# Editing a nanobody against ribosomal silencing factor RsfS

The target is ribosomal silencing factor RsfS from a Bacteroidota bacterium: MVNEAENDSRQLVDAVVAAMEDKKGLDILFIDFSGMPNTVARYFVICHGNSNTHVNTLADGVIDGARIKTGFKPWNKEGYENAEWILLDYADVVVHIFQETARRFYNLEELWADMEVTKVESKQ

The starting nanobody, numbered sequentially along its chain, is: QVQLQESGGGLVQAGGSLRLSCAASGISISDKVLAWYRQTPGKQRERIAIITLGGYALYVDSVKGRFTISRDDAKNTMYLQMNSLIPEDTAVYYCNLLLVENGEPTEFWGRGTQVTVSS

Backbone model:
Amino acid sequence: MVNEAENDSRQLVDAVVAAMEDKKGLDILFIDFSGMPNTVARYFVICHGNSNTHVNTLADGVIDGARIKTGFKPWNKEGYENAEWILLDYADVVVHIFQETARRFYNLEELWADMEVTKVESKQ
Amino acid sequence: QVQLQESGGGLVQAGGSLRLSCAASGISISDKVLAWYRQTPGKQRERIAIITLGGYALYVDSVKGRFTISRDDAKNTMYLQMNSLIPEDTAVYYCNLLLVENGEPTEFWGRGTQVTVSS
Repeated sequence: MVNEAENDSRQLVDAVVAAMEDKKGLDILFIDFSGMPNTVARYFVICHGNSNTHVNTLADGVIDGARIKTGFKPWNKEGYENAEWILLDYADVVVHIFQETARRFYNLEELWADMEVTKVESKQ
Repeated sequence: QVQLQESGGGLVQAGGSLRLSCAASGISISDKVLAWYRQTPGKQRERIAIITLGGYALYVDSVKGRFTISRDDAKNTMYLQMNSLIPEDTAVYYCNLLLVENGEPTEFWGRGTQVTVSS
């Protein structure tokens, strides 16, 4: 049975993904940690942009879109200065927006390859 | 010139603890992502922990719950607290900083510090 806190977190994931799609985020996916004991987050949502400007636009779009649809604001945000890796911390949901070179270098999704991963298919 | 220097390694019995330090000079760490790697002889260097410029930490499963990465930007130093050590943790530990300029990544590495865990 999904409790209200888990339902709110999934609604936030859906809003983040929609905002990423709206701002043409690349290779969007999310990782579900719900089955992992002692997890510090329930979800990561990951995408990349093709420039520092695109990464900043994605981050702003996520903040605006999530606020409009869910009312949630990030508790912390970081990485805007160089836009190599922007992190938006919503506590149970953590959003990671990379430039492609940083995404390949850090390769976060391979660290948790055993977790349930949902890749968001690009339409067209 | 950017330099990274690790310290705090040594010999420790299984179940013990060590705290590694990585002091940076020639660059401020305050807006940089930092990492700890380790390498055993004959194997590829393995990234075991990442800390973001805001202090968000990520770990590989083999060290999660036992190791804690942290940073002190005022001292320009990164740390790795290693608890509940096992012989499989024996390795040379390296600190790492990534700088991206004009779309080109440059990695800076320390010289490494040896950690040896005995039974």

None of these binders has been made or tested; all structures and binding effects are predictions.

1. Here's the takeaway for T to L at position 52 with Y to M at position 56: predicted binding deteriorates. In the incumbent, still the starting design, CDR2 residue T52 hydrogen-bonds to target E78 and rests on W85, while binder Y56 lies against target F44, L87 and V94. Leucine cannot make that side-chain bond, and methionine lacks the flat ring. The mutant has no reliable pose, and either edit could be responsible.

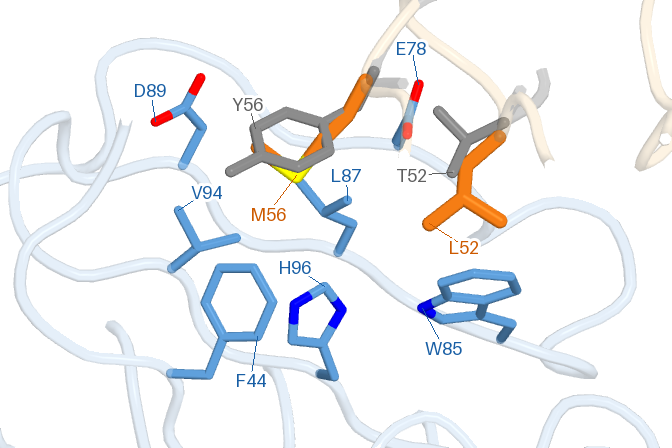
T to L at 52 and Y to M at 56, laid onto the incumbent's pose near target E78, W85 and L87, with old side chains gray, new ones orange and target residues blue. Here and below, any dashes link polar atoms that lie close in one sampled model; a bond that most other predictions lack is treated as absent in the text.

2. Y to F at position 56 with L to R at position 58 seems, in the prediction, to hurt binding. The incumbent's L58, also in CDR2, sits among target F44, W85, L108 and W112. Arginine would bring a charge into that greasy patch, while phenylalanine removes the hydroxyl at 56. Without a dependable pose, the blame cannot be divided.

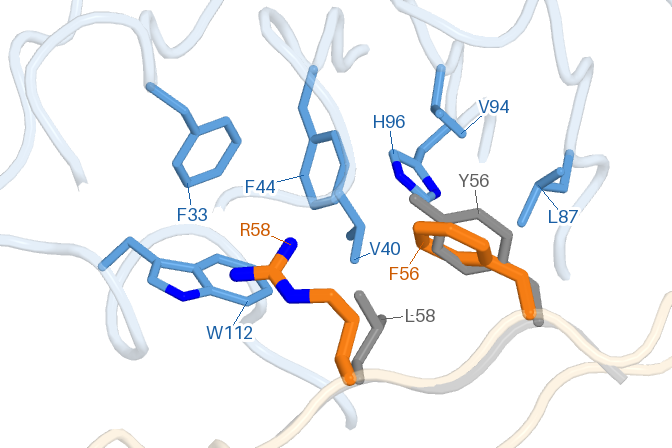
Y to F at 56 and L to R at 58, laid onto the incumbent's pose near target F44, L87, V94 and W112.

3. The predicted affinity of the mutant with G to F at position 55 comes out behind the incumbent's. Binder G55 only grazes target E78, so contacts explain little, and the mutant cannot be placed with confidence. Glycine allows backbone angles that other residues resist, and this CDR2 turn may depend on them.

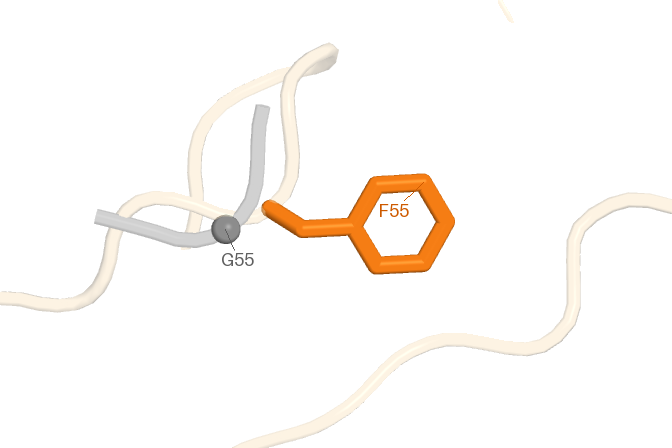
G to F at 55, with no target residue close enough to draw.

4. With Y to R at position 56 and L to R at position 98, modelled binding deteriorates. The incumbent's L98, in CDR3, leans on F105 and Y106 in a target helix. Both edits therefore put a long, charged side chain where an uncharged one meets a largely nonpolar surface. That is a plausible cost at either site, though no trustworthy pose emerges to confirm it.

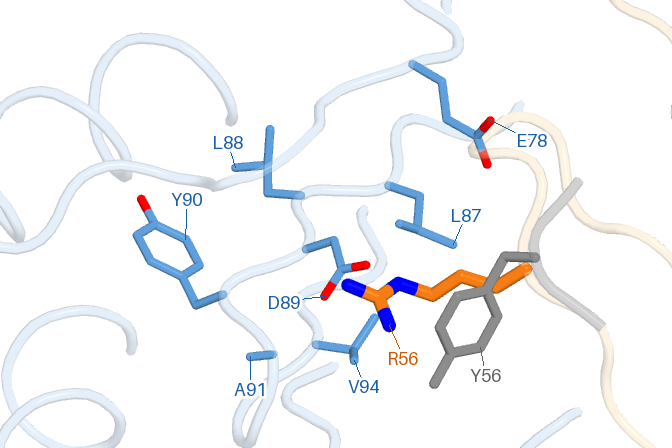
Y to R at 56, laid onto the incumbent's pose near target E78, L87, D89 and V94.

5. A quick look at I to P at position 50 suggests that it hurts predicted binding. Binder I50, at the start of CDR2, presses against target W85. Proline is shorter and lacks the backbone NH that a strand uses for pairing, so it may both weaken this contact and distort the base of the loop. The mutant's placement is uncertain.

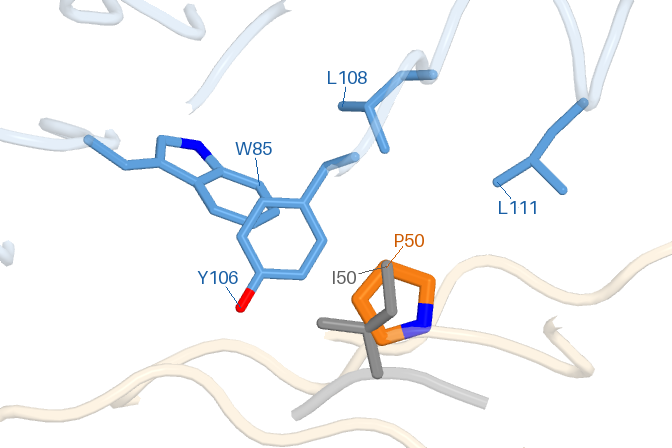
I to P at 50, near target W85, Y106, L108 and L111.

6. Set against the incumbent, Y to N at position 56 with Y to F at position 59 comes out behind in computed affinity. Binder Y59 only brushes target W112, and its edit is conservative. Small, polar asparagine is the likelier culprit, since it cannot cover target L87 and V94 as a ring does. The edits are not tested apart, however, and the pose is unresolved.

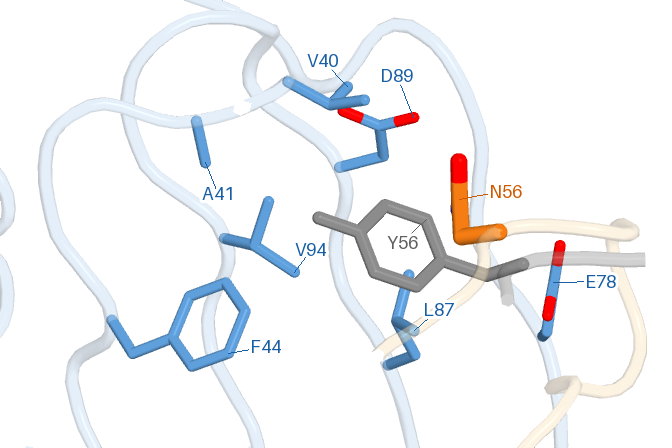
Y to N at 56, near target F44, L87, D89 and V94.

7. The takeaway for G to M at position 55 is that predicted binding deteriorates. Again there is no credible pose, although the original glycine hardly meets target E78. Flexible methionine and aromatic phenylalanine both lose here, which points toward a need for glycine in the binder's own loop.

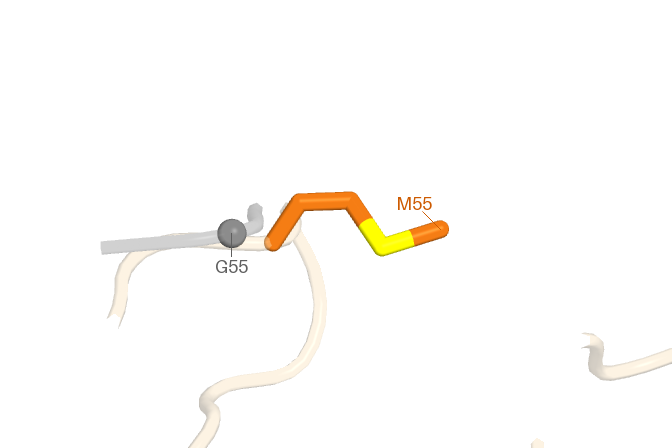
G to M at 55, with no target residue within drawing range.

8. G to Q at position 54 with L to T at position 58 looks harmful to modelled binding. The backbone of binder G54 hydrogen-bonds to target E78, and adding a side chain could shift that geometry. Threonine is smaller and more polar than leucine, so it would probably fill the space between target F44, W85, L108 and W112 less well. The pose is too uncertain to separate these explanations.

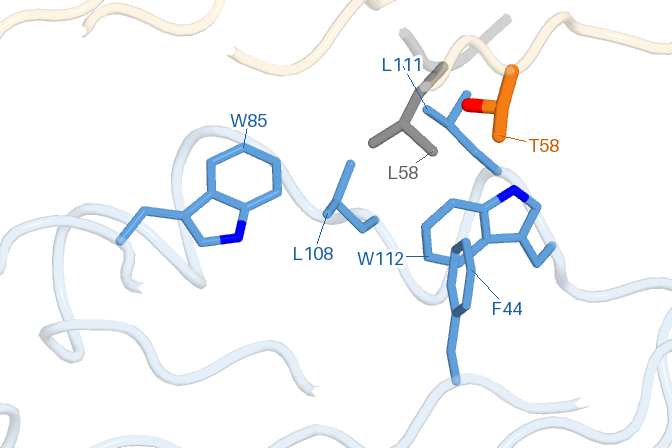
L to T at 58, near target F44, W85, L108 and W112.

9. With V to P at position 33 and Y to I at position 59, predicted affinity comes out far ahead of the incumbent's. In CDR1, P33 touches target W85 and Y106 just as valine did, and binder I59 stays as marginal to target W112 as tyrosine was. Binder I50 gains a contact with target Y106. Proline may stiffen CDR1 and sit well against the aromatic rings, but these small contact changes hardly explain so large a gain, and neither edit can take sole credit. Both are carried forward in the new incumbent.

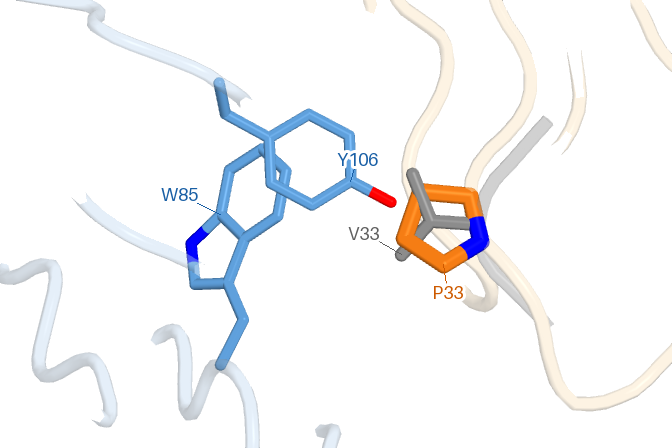
V to P at 33, beside target W85 and Y106.

10. For L to Q at position 58, the upshot is weaker predicted binding. Glutamine still reaches target F44 and L108, but it loses W85 and trades nonpolar contact with W112 for a hydrogen bond. Nearby, binder Y56 leaves target V94, meets E78 and hydrogen-bonds to D89. The new polar contacts apparently do not repay the lost packing, a reading consistent with the earlier mutants carrying arginine or threonine at 58.

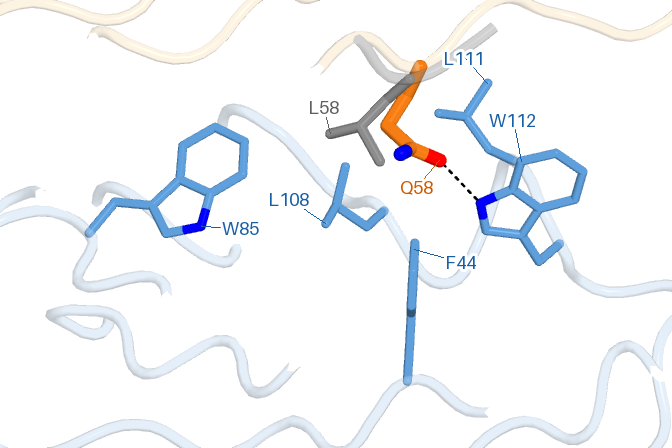
L to Q at 58, among target F44, W85, L108 and W112.

11. L to R at position 98, now on its own, appears to hurt predicted binding badly. Leucine lies against target F105 and Y106, whereas the arginine mutant finds no convincing pose. Arginine can pair favorably with aromatic rings, but here its length may crowd the helix, and its charge may be costly to bury.

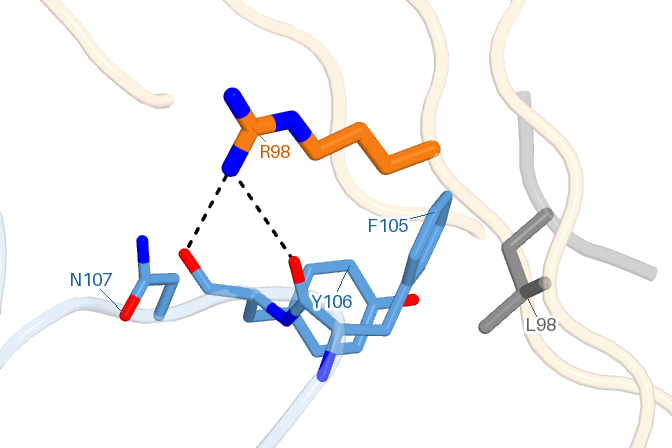
L to R at 98, near target F105, Y106 and N107.

12. The computed affinity for L to Y at position 98 falls far behind the incumbent's. A ring might seem a natural partner for target F105 and Y106, yet this mutant also lacks a reliable pose. Tyrosine is uncharged, so the simplest inference covering both it and arginine is that they are too large for the site.

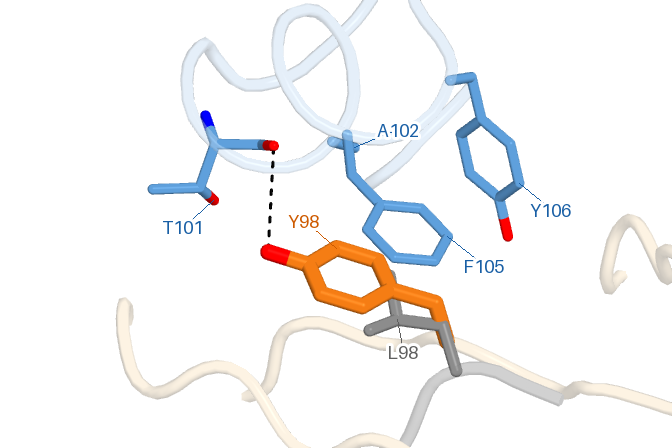
L to Y at 98, near target T101, A102, F105 and Y106.

13. Here's the takeaway for Y to F at position 56 alone: modelled binding deteriorates. In the current incumbent, Y56 contacts target L87 and V94; phenylalanine keeps both and adds F44, so lost packing does not explain the result. The missing hydroxyl may matter, since tyrosine can reach target D89, as it does in the mutant with glutamine at 58. That hydrogen bond is not seen in the incumbent, so the explanation is tentative.

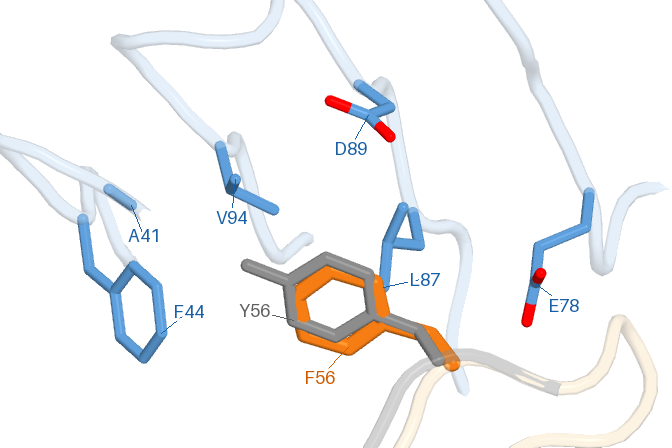
Y to F at 56, near target F44, L87, D89 and V94.

14. L to G at position 98 seems to help predicted binding greatly. The leucine's contacts with target F105 and Y106 disappear, and the G98 backbone hydrogen-bonds to Y106 instead. Binder framework residue R47 moves its hydrogen bond from the backbone of target F105 to that of N107, and exchanges packing against Y106 for L111. Binder Y56 gains target D89, while binder I50 loses target W85. Removing the side chain probably lets the helix settle against the nanobody's backbone, which fits the losses with larger residues here. This mutant becomes the incumbent.

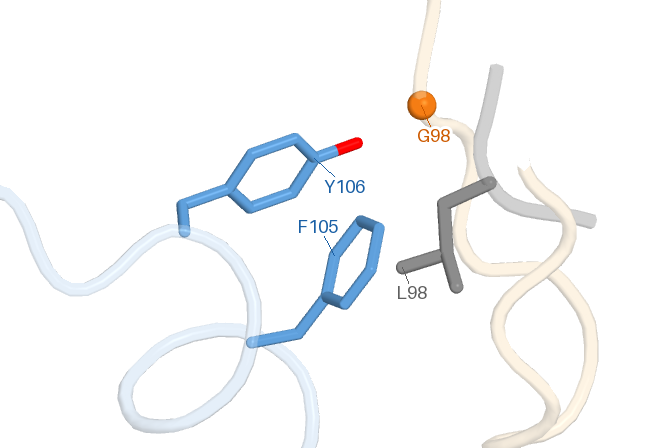
L to G at 98, beside target F105 and Y106.

15. Against that incumbent, N to D at position 102 comes out ahead in predicted affinity. CDR3 residue N102 has a backbone-mediated hydrogen bond with target E84, whereas D102 scarcely reaches it. Losing a bond and adding a negative charge near a glutamate would ordinarily look unfavorable, so the contacts do not account for the gain. The edit is kept.

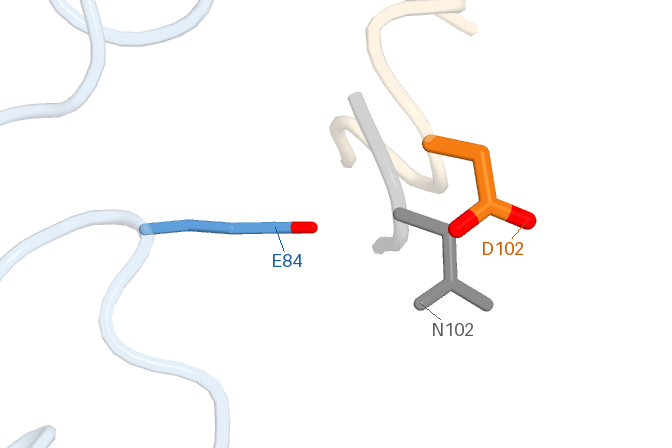
N to D at 102, near target E84.

The best design overall carries V to P at position 33, Y to I at position 59, L to G at position 98 and N to D at position 102. It is predicted to bind far better than the start, with a confidently modelled interface. Its sequence is: QVQLQESGGGLVQAGGSLRLSCAASGISISDKPLAWYRQTPGKQRERIAIITLGGYALIVDSVKGRFTISRDDAKNTMYLQMNSLIPEDTAVYYCNLGLVEDGEPTEFWGRGTQVTVSS

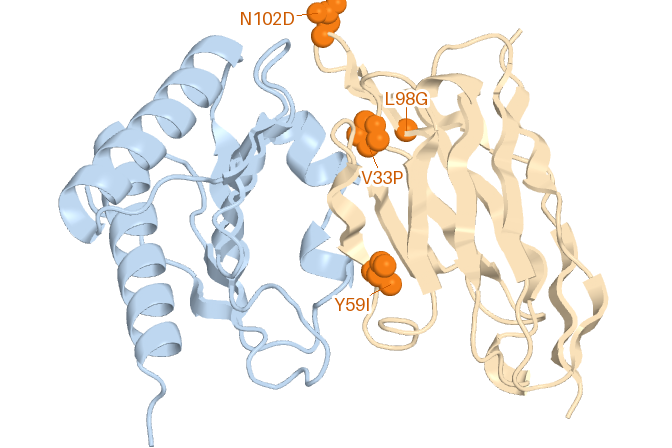
The final complex, with the target pale blue, the binder pale orange and the side chains that differ from the start as orange spheres.

The predictions favor a binder that covers the nonpolar face of the target's strands and leaves room for the neighboring helix. On the strands, binder 58 suits a hydrophobic leucine among target F44, W85, L108 and W112, and binder 56 suits tyrosine, hydroxyl included, over target L87 and V94. Binder T52 and the G54 backbone hydrogen-bond to target E78, while compact P33 meets target W85 and Y106.

At the helix, the predictions favor glycine at binder 98, its backbone bonded to target Y106. Binder R47 supplies a long, positive side chain that hydrogen-bonds to the target backbone at Y106 and N107 and forms a salt bridge with E110. Binder V100, P105 and E107 gather around target F105, though these positions and R47 are never varied. Aspartate at binder 102 is favored for unclear reasons, and isoleucine at 59 is supported only alongside proline at 33.

The predictions argue against bulk at binder 98, polar or charged residues at 58, replacing the tyrosine at 56 or the glycine at 55, and proline at 50.